# Nanobody substitutions against an HTH dtxR-type protein

The target is an HTH dtxR-type domain-containing protein from Hornefia, possibly a single domain of it.

Target sequence: MKLTSSHLKYLLAIYEIAKETPEVSSSGIARKLSVSKPSVSTMLVSLQERGFLVKERYGKVHLTDSGYQIARRISENVDTLVDNLPKTGLALTSGEIHAIACIVATEMPDKNFTSV

Starting nanobody, numbered sequentially: QVQLQESGGGLVQAGGSLRLSCAASGRTFRVYNMGWFRQAPGKEREFVATINRDGSSTYYTDSVKGRFTISRDNAKNTVYLQMNSLKPDDTAVYYCAALLVFYGPFDSEEDYEYWGQGTQVTVSS

Backbone model:
């Protein structure tokens, strides 16, 4: 099964929102990813068809076990990158470090996240 | 961290066009979402447009839809606002702004961390 970096960014975003609020909405996803609500709707349909999330009543979204495992692995790689990026000596803010880590983790999944 | 400087403002007749540029300094421009805001005399600053960090998504206030286009060139560390079919009501100081993460609506200026000094656009009738 092939997942695009865009799929991974959505799964990570949903995972991160769910850590902060009990409800994950399409509006919250749109704001977090800086994308339009129609784009979110299209992607949520695609991810649901692939079995990674379920759209529930009143616009709520929940990850399936499969979606959760992918998002958790990405999040663990984000955490590894956040821990190691400051060691490079680059002058980065904590927000910049997190944004860079998310880009790397979703565009270069798997092996590239373990360089310590 | 980024420092922002707008350019390209000026006087233009109604129906005309201008392209604003926002030059960003700093090594991390690519990770920032970018927006344009404007402030007319005696009014509060208002949202105009936003573009996400990779340029894949844009959003516009209703009064400029179809007339303005936001774009970015990450290789040049520059954001643009192409303004067509200008109206006197578009007269304002235009500000470029940057943020890492949206915590609220796209048009919430309080989330934007870095701001340029602004460039004046004047549209005469």

Every structure and outcome here is a computed prediction, and nothing rests on measurement.

## CDR2

Is the binder's Arg53 to Trp worth making? Probably, yes: a large gain in binding is predicted. Arginine only grazes the target's Ile103, whereas tryptophan packs against Ile103 and Glu107, a surface that plausibly suits a broad ring. The pose shifts, bringing binder Val31 onto target Ile103 and binder Tyr59 onto target Val35. Binder Arg30 loses its salt bridge, Asn52 loses its contacts, and Asp54 approaches the target's like-charged Glu107. This variant nevertheless becomes the incumbent.

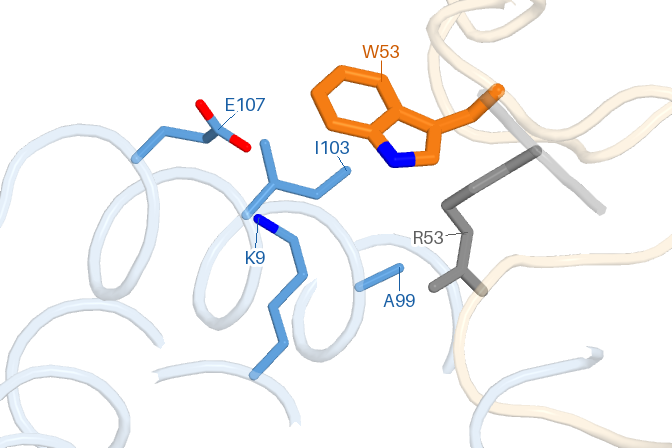
Arg53 to Trp, with the old side chain gray, the new one orange, and target Lys9, Ala99, Ile103 and Glu107 blue. Each close-up shows one of several predicted models, with close polar atoms joined by dashes; the description keeps to bonds found in a majority of the models.

## CDR3

Does the Leu100 to His variant hold the target as well as the incumbent? No, it is predicted to hold far less well. Leucine packs against target Gly95, Glu96 and Ala99, while histidine yields no reliable pose. A polar ring may fit poorly on this helix face.

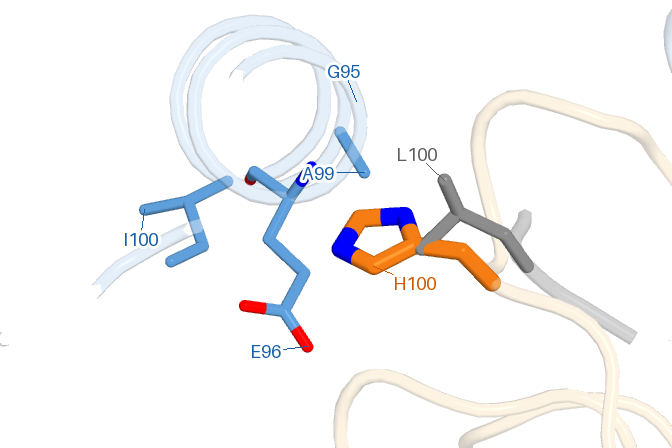
Leu100 to His, overlaid on the earlier pose, with target Gly95, Glu96 and Ala99.

Is the variant with Leu99 to Val and Phe106 to Tyr predicted to bind more weakly or more strongly? Far more weakly, the prediction says. Leu99 only brushes target Ser34, and Phe106 packs against Ser34 and Val35. The variant has no dependable pose, and neither substitution can be singled out.

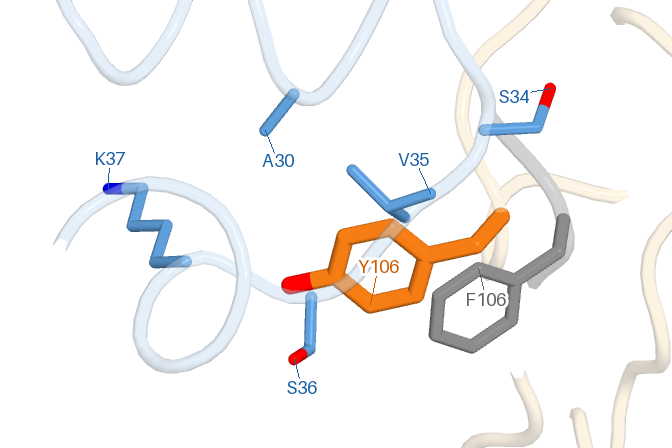
Phe106 to Tyr, with target Ser34, Val35 and Ser36.

Is Leu99 to His worthwhile? Probably not; predicted binding falls steeply. No convincing pose emerges, which leucine's faint contact with target Ser34 cannot explain. Leucine may instead support the binder's own loop.

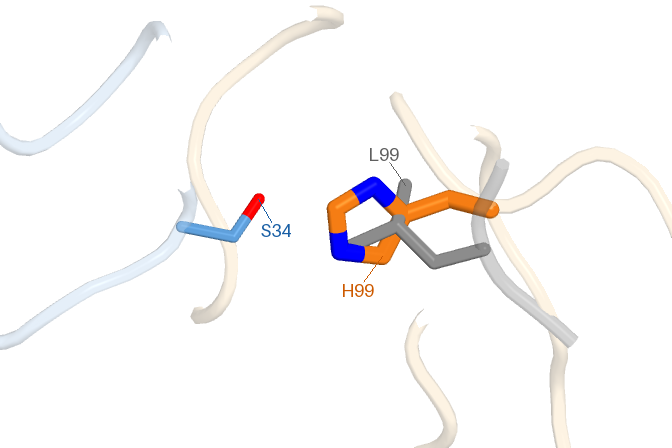
Leu99 to His, with target Ser34.

Does the binder keep its grip with Leu100 to Phe and Phe102 to Met? No, a much weaker grip is expected. Leu100 lies on target Gly95, Glu96 and Ala99, and Phe102 on Lys9, Leu33, Ala99 and Cys102. Reshaping both hydrophobic contacts leaves the pose uncertain.

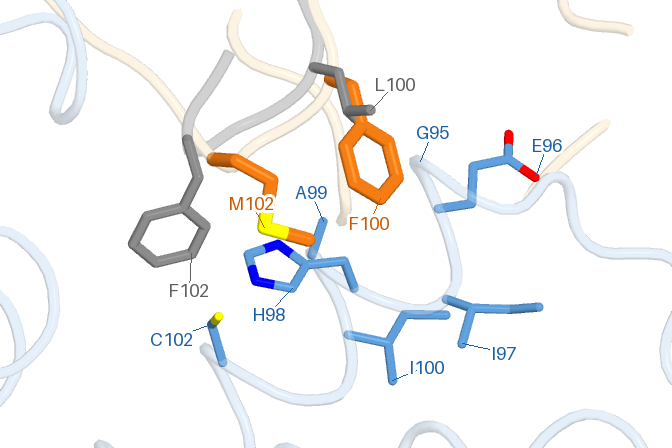
Leu100 to Phe and Phe102 to Met, overlaid on the earlier pose, with target Gly95, Glu96, Ala99 and Cys102.

Would Phe102 to Met alone weaken or strengthen predicted binding? Most likely it weakens it greatly. Methionine keeps target Leu33 and Cys102 but trades Lys9 and Ala99 for Leu12 and Ala13. These are reasonable partners for a flexible, nonpolar chain, so the contacts do not explain the drop.

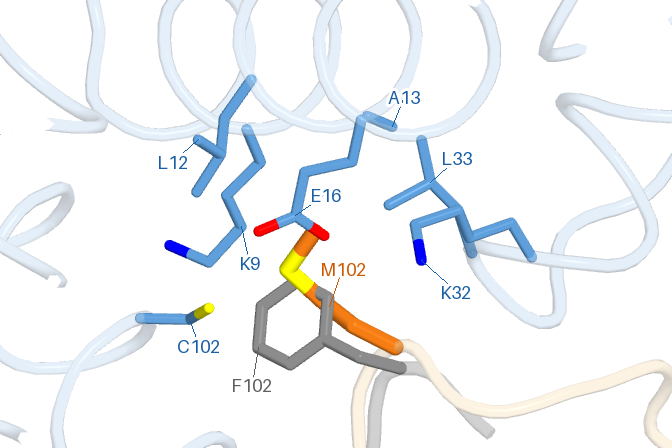
Phe102 to Met, with target Lys9, Leu12, Ala13, Leu33 and Cys102.

Are Tyr103 to Asn and Gly104 to Leu worth making together? Probably not; a large loss is predicted. Tyr103 grazes target Arg31 and Lys32, while Gly104's backbone hydrogen-bonds to Ser34. The variant cannot be placed confidently. Leucine may crowd that close backbone approach, though asparagine could also contribute.

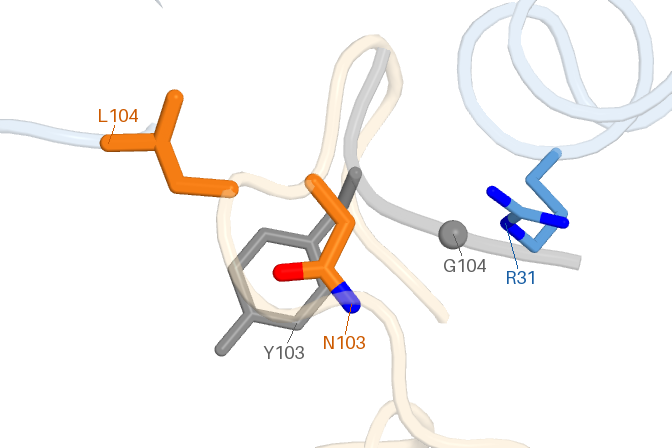
Tyr103 to Asn and Gly104 to Leu, overlaid on the earlier pose, with target Arg31.

Does the variant with Pro105 to Glu and Phe106 to Tyr hold on as well? Yes, and far better in the prediction, so it becomes the incumbent. Position 105 still packs against target Arg31, and 106 against Ser34 and Val35. Binder Arg27 loses target Leu90, and binder Phe102 loses target Ala99. Glutamate may complement the arginine's charge and tyrosine may suit a partly polar surface, but no new salt bridge or hydrogen bond appears, and neither substitution is isolated.

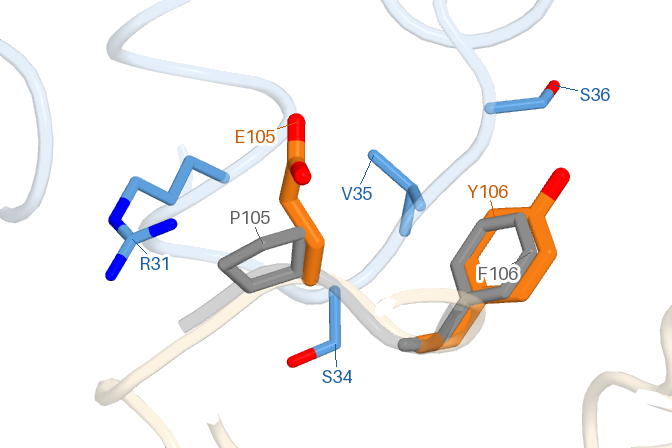
Pro105 to Glu and Phe106 to Tyr, with target Arg31, Ser34 and Val35.

Is the variant with Tyr103 to Ile and Asp111 to Gln expected to bind more weakly or more strongly? Much more weakly, by the prediction. Position 103 loses its backbone hydrogen bond to target Lys32, and neutral glutamine gives up aspartate's salt bridge with target Arg31. Either loss could matter, and new packing of binder Val101 on target Ala99 does not compensate.

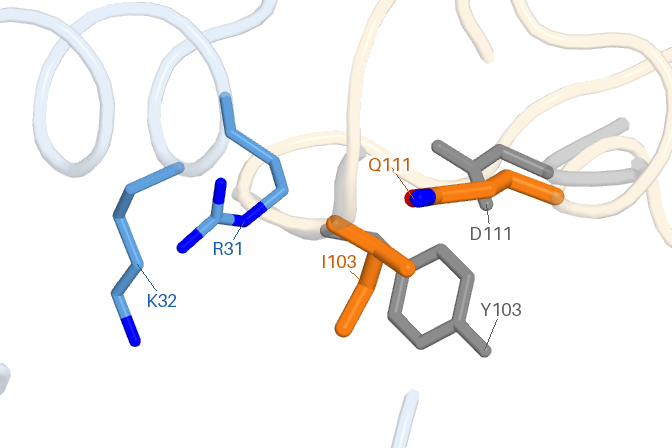
Tyr103 to Ile and Asp111 to Gln, with target Arg31 and Lys32.

## CDR1 and CDR3

Is it worth combining Val31 to Ile with Tyr32 to Phe? Probably not; binding is predicted to fall. The larger isoleucine adds target Glu96 and Ile100 to valine's contact with Ile103, and binder Val101 gains target Ala99. Phenylalanine, however, lacks tyrosine's hydroxyl, loses the hydrogen bond to target Glu96 and hardly reaches it. That loss may outweigh the extra packing.

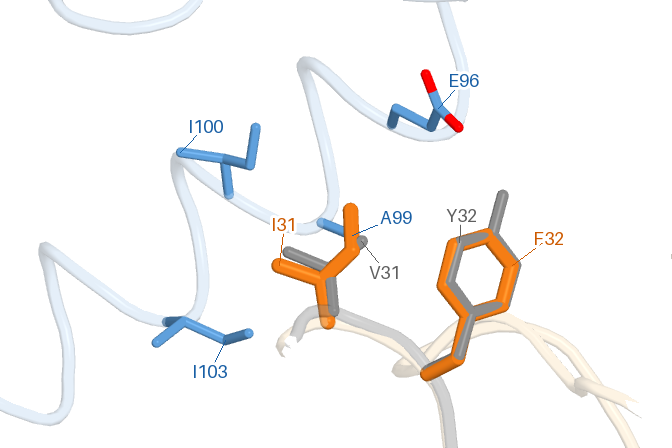
Val31 to Ile and Tyr32 to Phe, with target Glu96, Ile100 and Ile103.

Does the binder hold on as well with Phe102 to Leu and Gly104 to Lys? No, its predicted hold is far poorer, with no reliable pose. In the incumbent, Phe102 packs against target Lys9, Leu33 and Cys102, and Gly104 makes backbone hydrogen bonds to Arg31 and Ser34. Lysine would bring bulk and positive charge near that arginine, one possible cause.

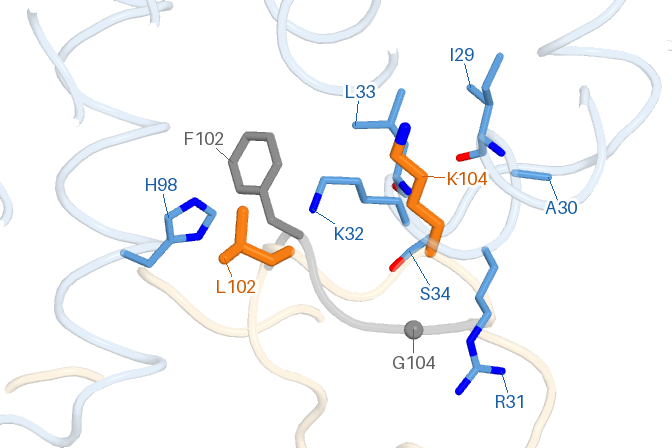
Phe102 to Leu and Gly104 to Lys, overlaid on the earlier pose, with target Arg31, Leu33 and Ser34.

Would Phe102 to Met with Glu105 to Ser make predicted binding weaker or stronger? Stronger, most likely, and this variant becomes the incumbent. Methionine exchanges target Lys9 for Leu12 and Ala13 while keeping Leu33 and Cys102. Serine still packs against target Arg31, so that contact needs no negative charge. Binder Gln1 loses a hydrogen bond to target Ala91's backbone. Methionine made the same contacts when it fared badly earlier, suggesting that its value depends on binder positions 105 and 106.

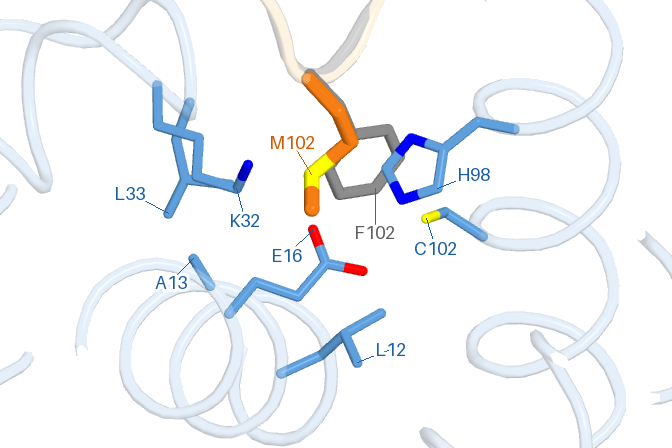
Phe102 to Met, with target Leu12, Ala13, Leu33 and Cys102.

Is Tyr32 to Met with Gly104 to Ile worthwhile? Probably not; predicted binding drops sharply, and no trustworthy pose remains. Methionine cannot reproduce tyrosine's hydrogen bond to target Glu96, and branched isoleucine may obstruct the backbone's approach to target Ser34.

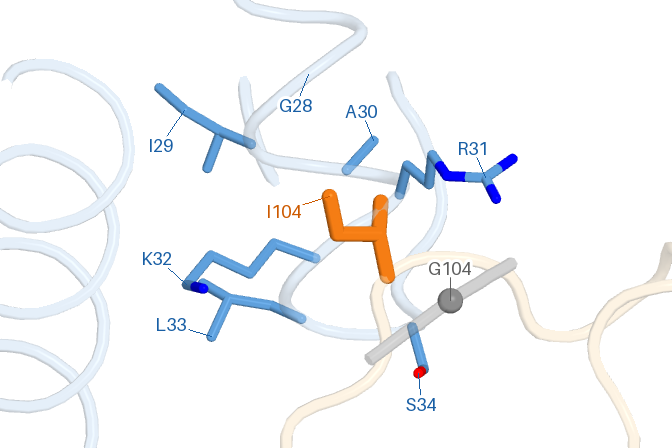
Gly104 to Ile, overlaid on the earlier pose, with target Arg31, Lys32, Leu33 and Ser34.

Does the grip survive Tyr32 to Leu and Ser105 to Thr? No, it is expected to be much weaker. Threonine keeps serine's contact with target Arg31, but leucine loses Glu96 and finds no lasting partner. Binder Tyr59 also leaves target Val35 and Ser36, although binder Tyr103 gains target Gly95. The damage apparently spreads beyond the substituted sites.

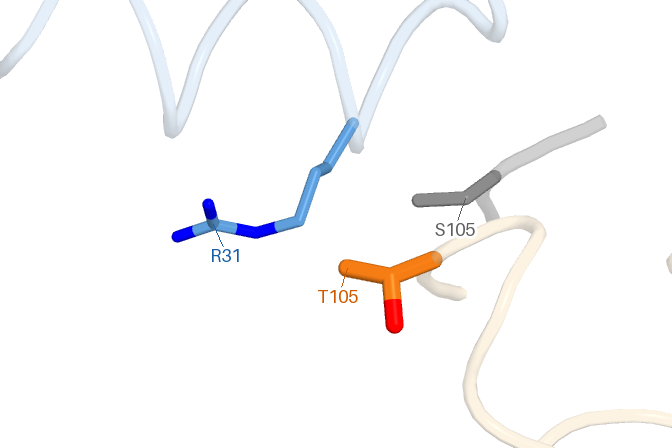
Ser105 to Thr, with target Arg31.

## Around the target's Ser34 and Glu96

Would Tyr32 to Arg with Tyr59 to Gln weaken or strengthen modelled binding? A large weakening is predicted, with no dependable pose. Tyr32 bonds to target Glu96, while Tyr59 packs against Val35 and Ser36 and hydrogen-bonds to Ser39 and the Ser36 backbone. Both replacements can donate hydrogen bonds, but perhaps lack the shape that the rings supply.

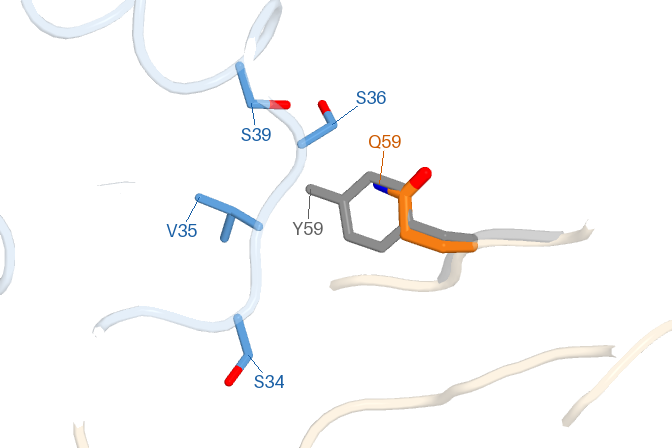
Tyr59 to Gln, overlaid on the earlier pose, with target Val35, Ser36 and Ser39.

Is Tyr103 to Ile worth making alone? Probably not; a large fall in binding is predicted. The backbone hydrogen bond to target Lys32 persists, so the contacts offer no explanation. Isoleucine's branching may suit the loop's shape poorly.

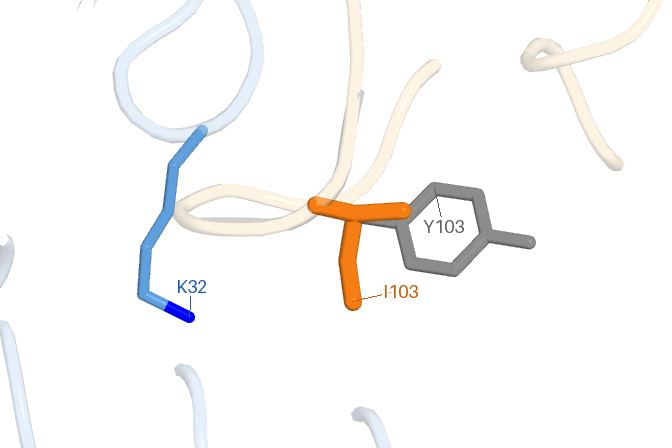
Tyr103 to Ile, with target Lys32.

Does the variant with Asn33 to Leu and Leu100 to Ser hold on as well? No, far less well in the prediction, and its pose is uncertain. Leucine cannot replace asparagine's hydrogen bond to target Ser34, and small, polar serine probably covers target Gly95, Glu96 and Ala99 poorly.

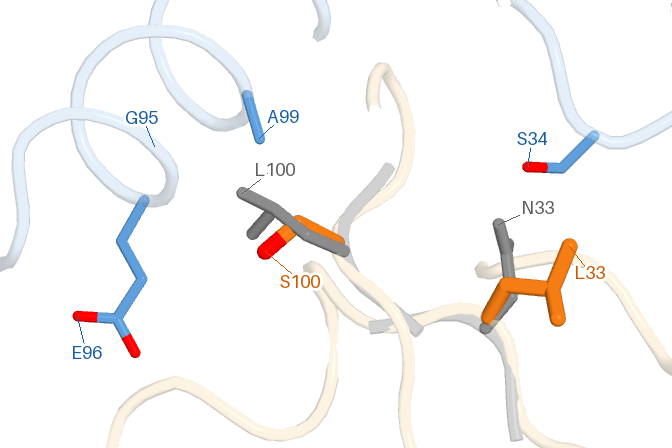
Asn33 to Leu and Leu100 to Ser, with target Ser34, Gly95, Glu96 and Ala99.

Is the variant with Gly104 to Lys and Ser105 to Asp predicted to bind more weakly or more strongly? Far more weakly, as modelled. Gly104's backbone bonds to target Ser34 and Ser105 rests against Arg31, but the variant has no convincing pose. Since position 105 has accommodated an acid before, lysine is the likelier cause.

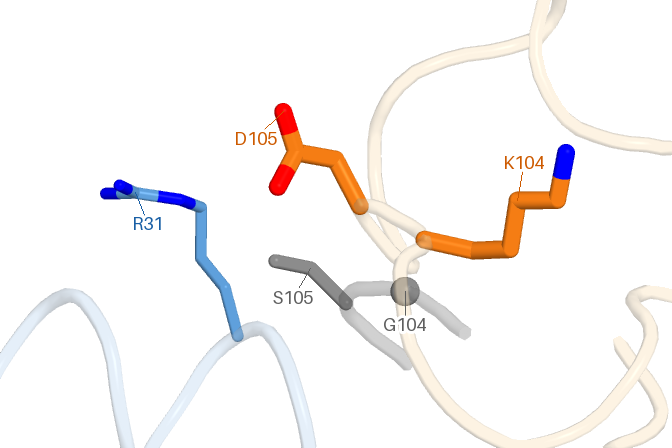
Gly104 to Lys and Ser105 to Asp, with target Arg31.

## What this target wants

The best design carries Arg53 to Trp, Phe102 to Met, Pro105 to Ser and Phe106 to Tyr. It has a confidently modelled interface and is predicted to bind far better than the starting nanobody.

Final sequence: QVQLQESGGGLVQAGGSLRLSCAASGRTFRVYNMGWFRQAPGKEREFVATINWDGSSTYYTDSVKGRFTISRDNAKNTVYLQMNSLKPDDTAVYYCAALLVMYGSYDSEEDYEYWGQGTQVTVSS

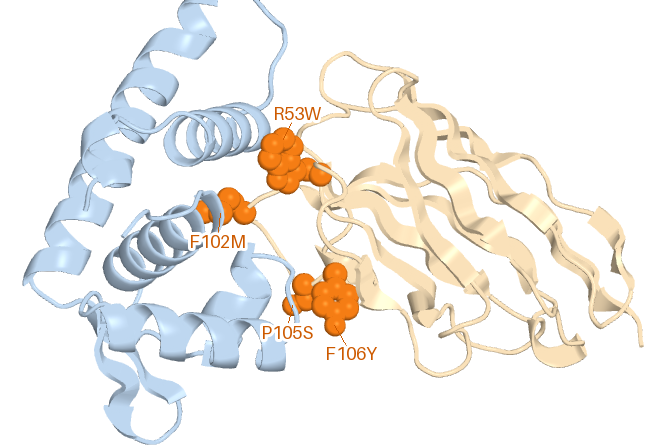
The final complex, with the target pale blue, the binder pale orange and the changed side chains as orange spheres.

The predictions favor nonpolar packing on the target's helices: binder Trp53 on Ile103 and Glu107, binder Leu100 on Gly95, Glu96 and Ala99, and binder Met102 among Leu12, Ala13, Leu33 and Cys102. Methionine is favored only in the company of binder Ser105 and Tyr106, which lie against target Arg31, Ser34 and Val35.

They also favor keeping the binder's hydrogen-bonding side chains, namely Tyr32 for target Glu96, Asn33 for target Ser34, and Tyr59 for target Ser36 and Ser39, along with Gly104, whose backbone reaches target Ser34. These four were changed only in pairs, so their individual importance is inferred.

In the binder, the predictions argue against histidine at 99 or 100, isoleucine at 103 and, less directly, bulk at 104 or any loss of Tyr32.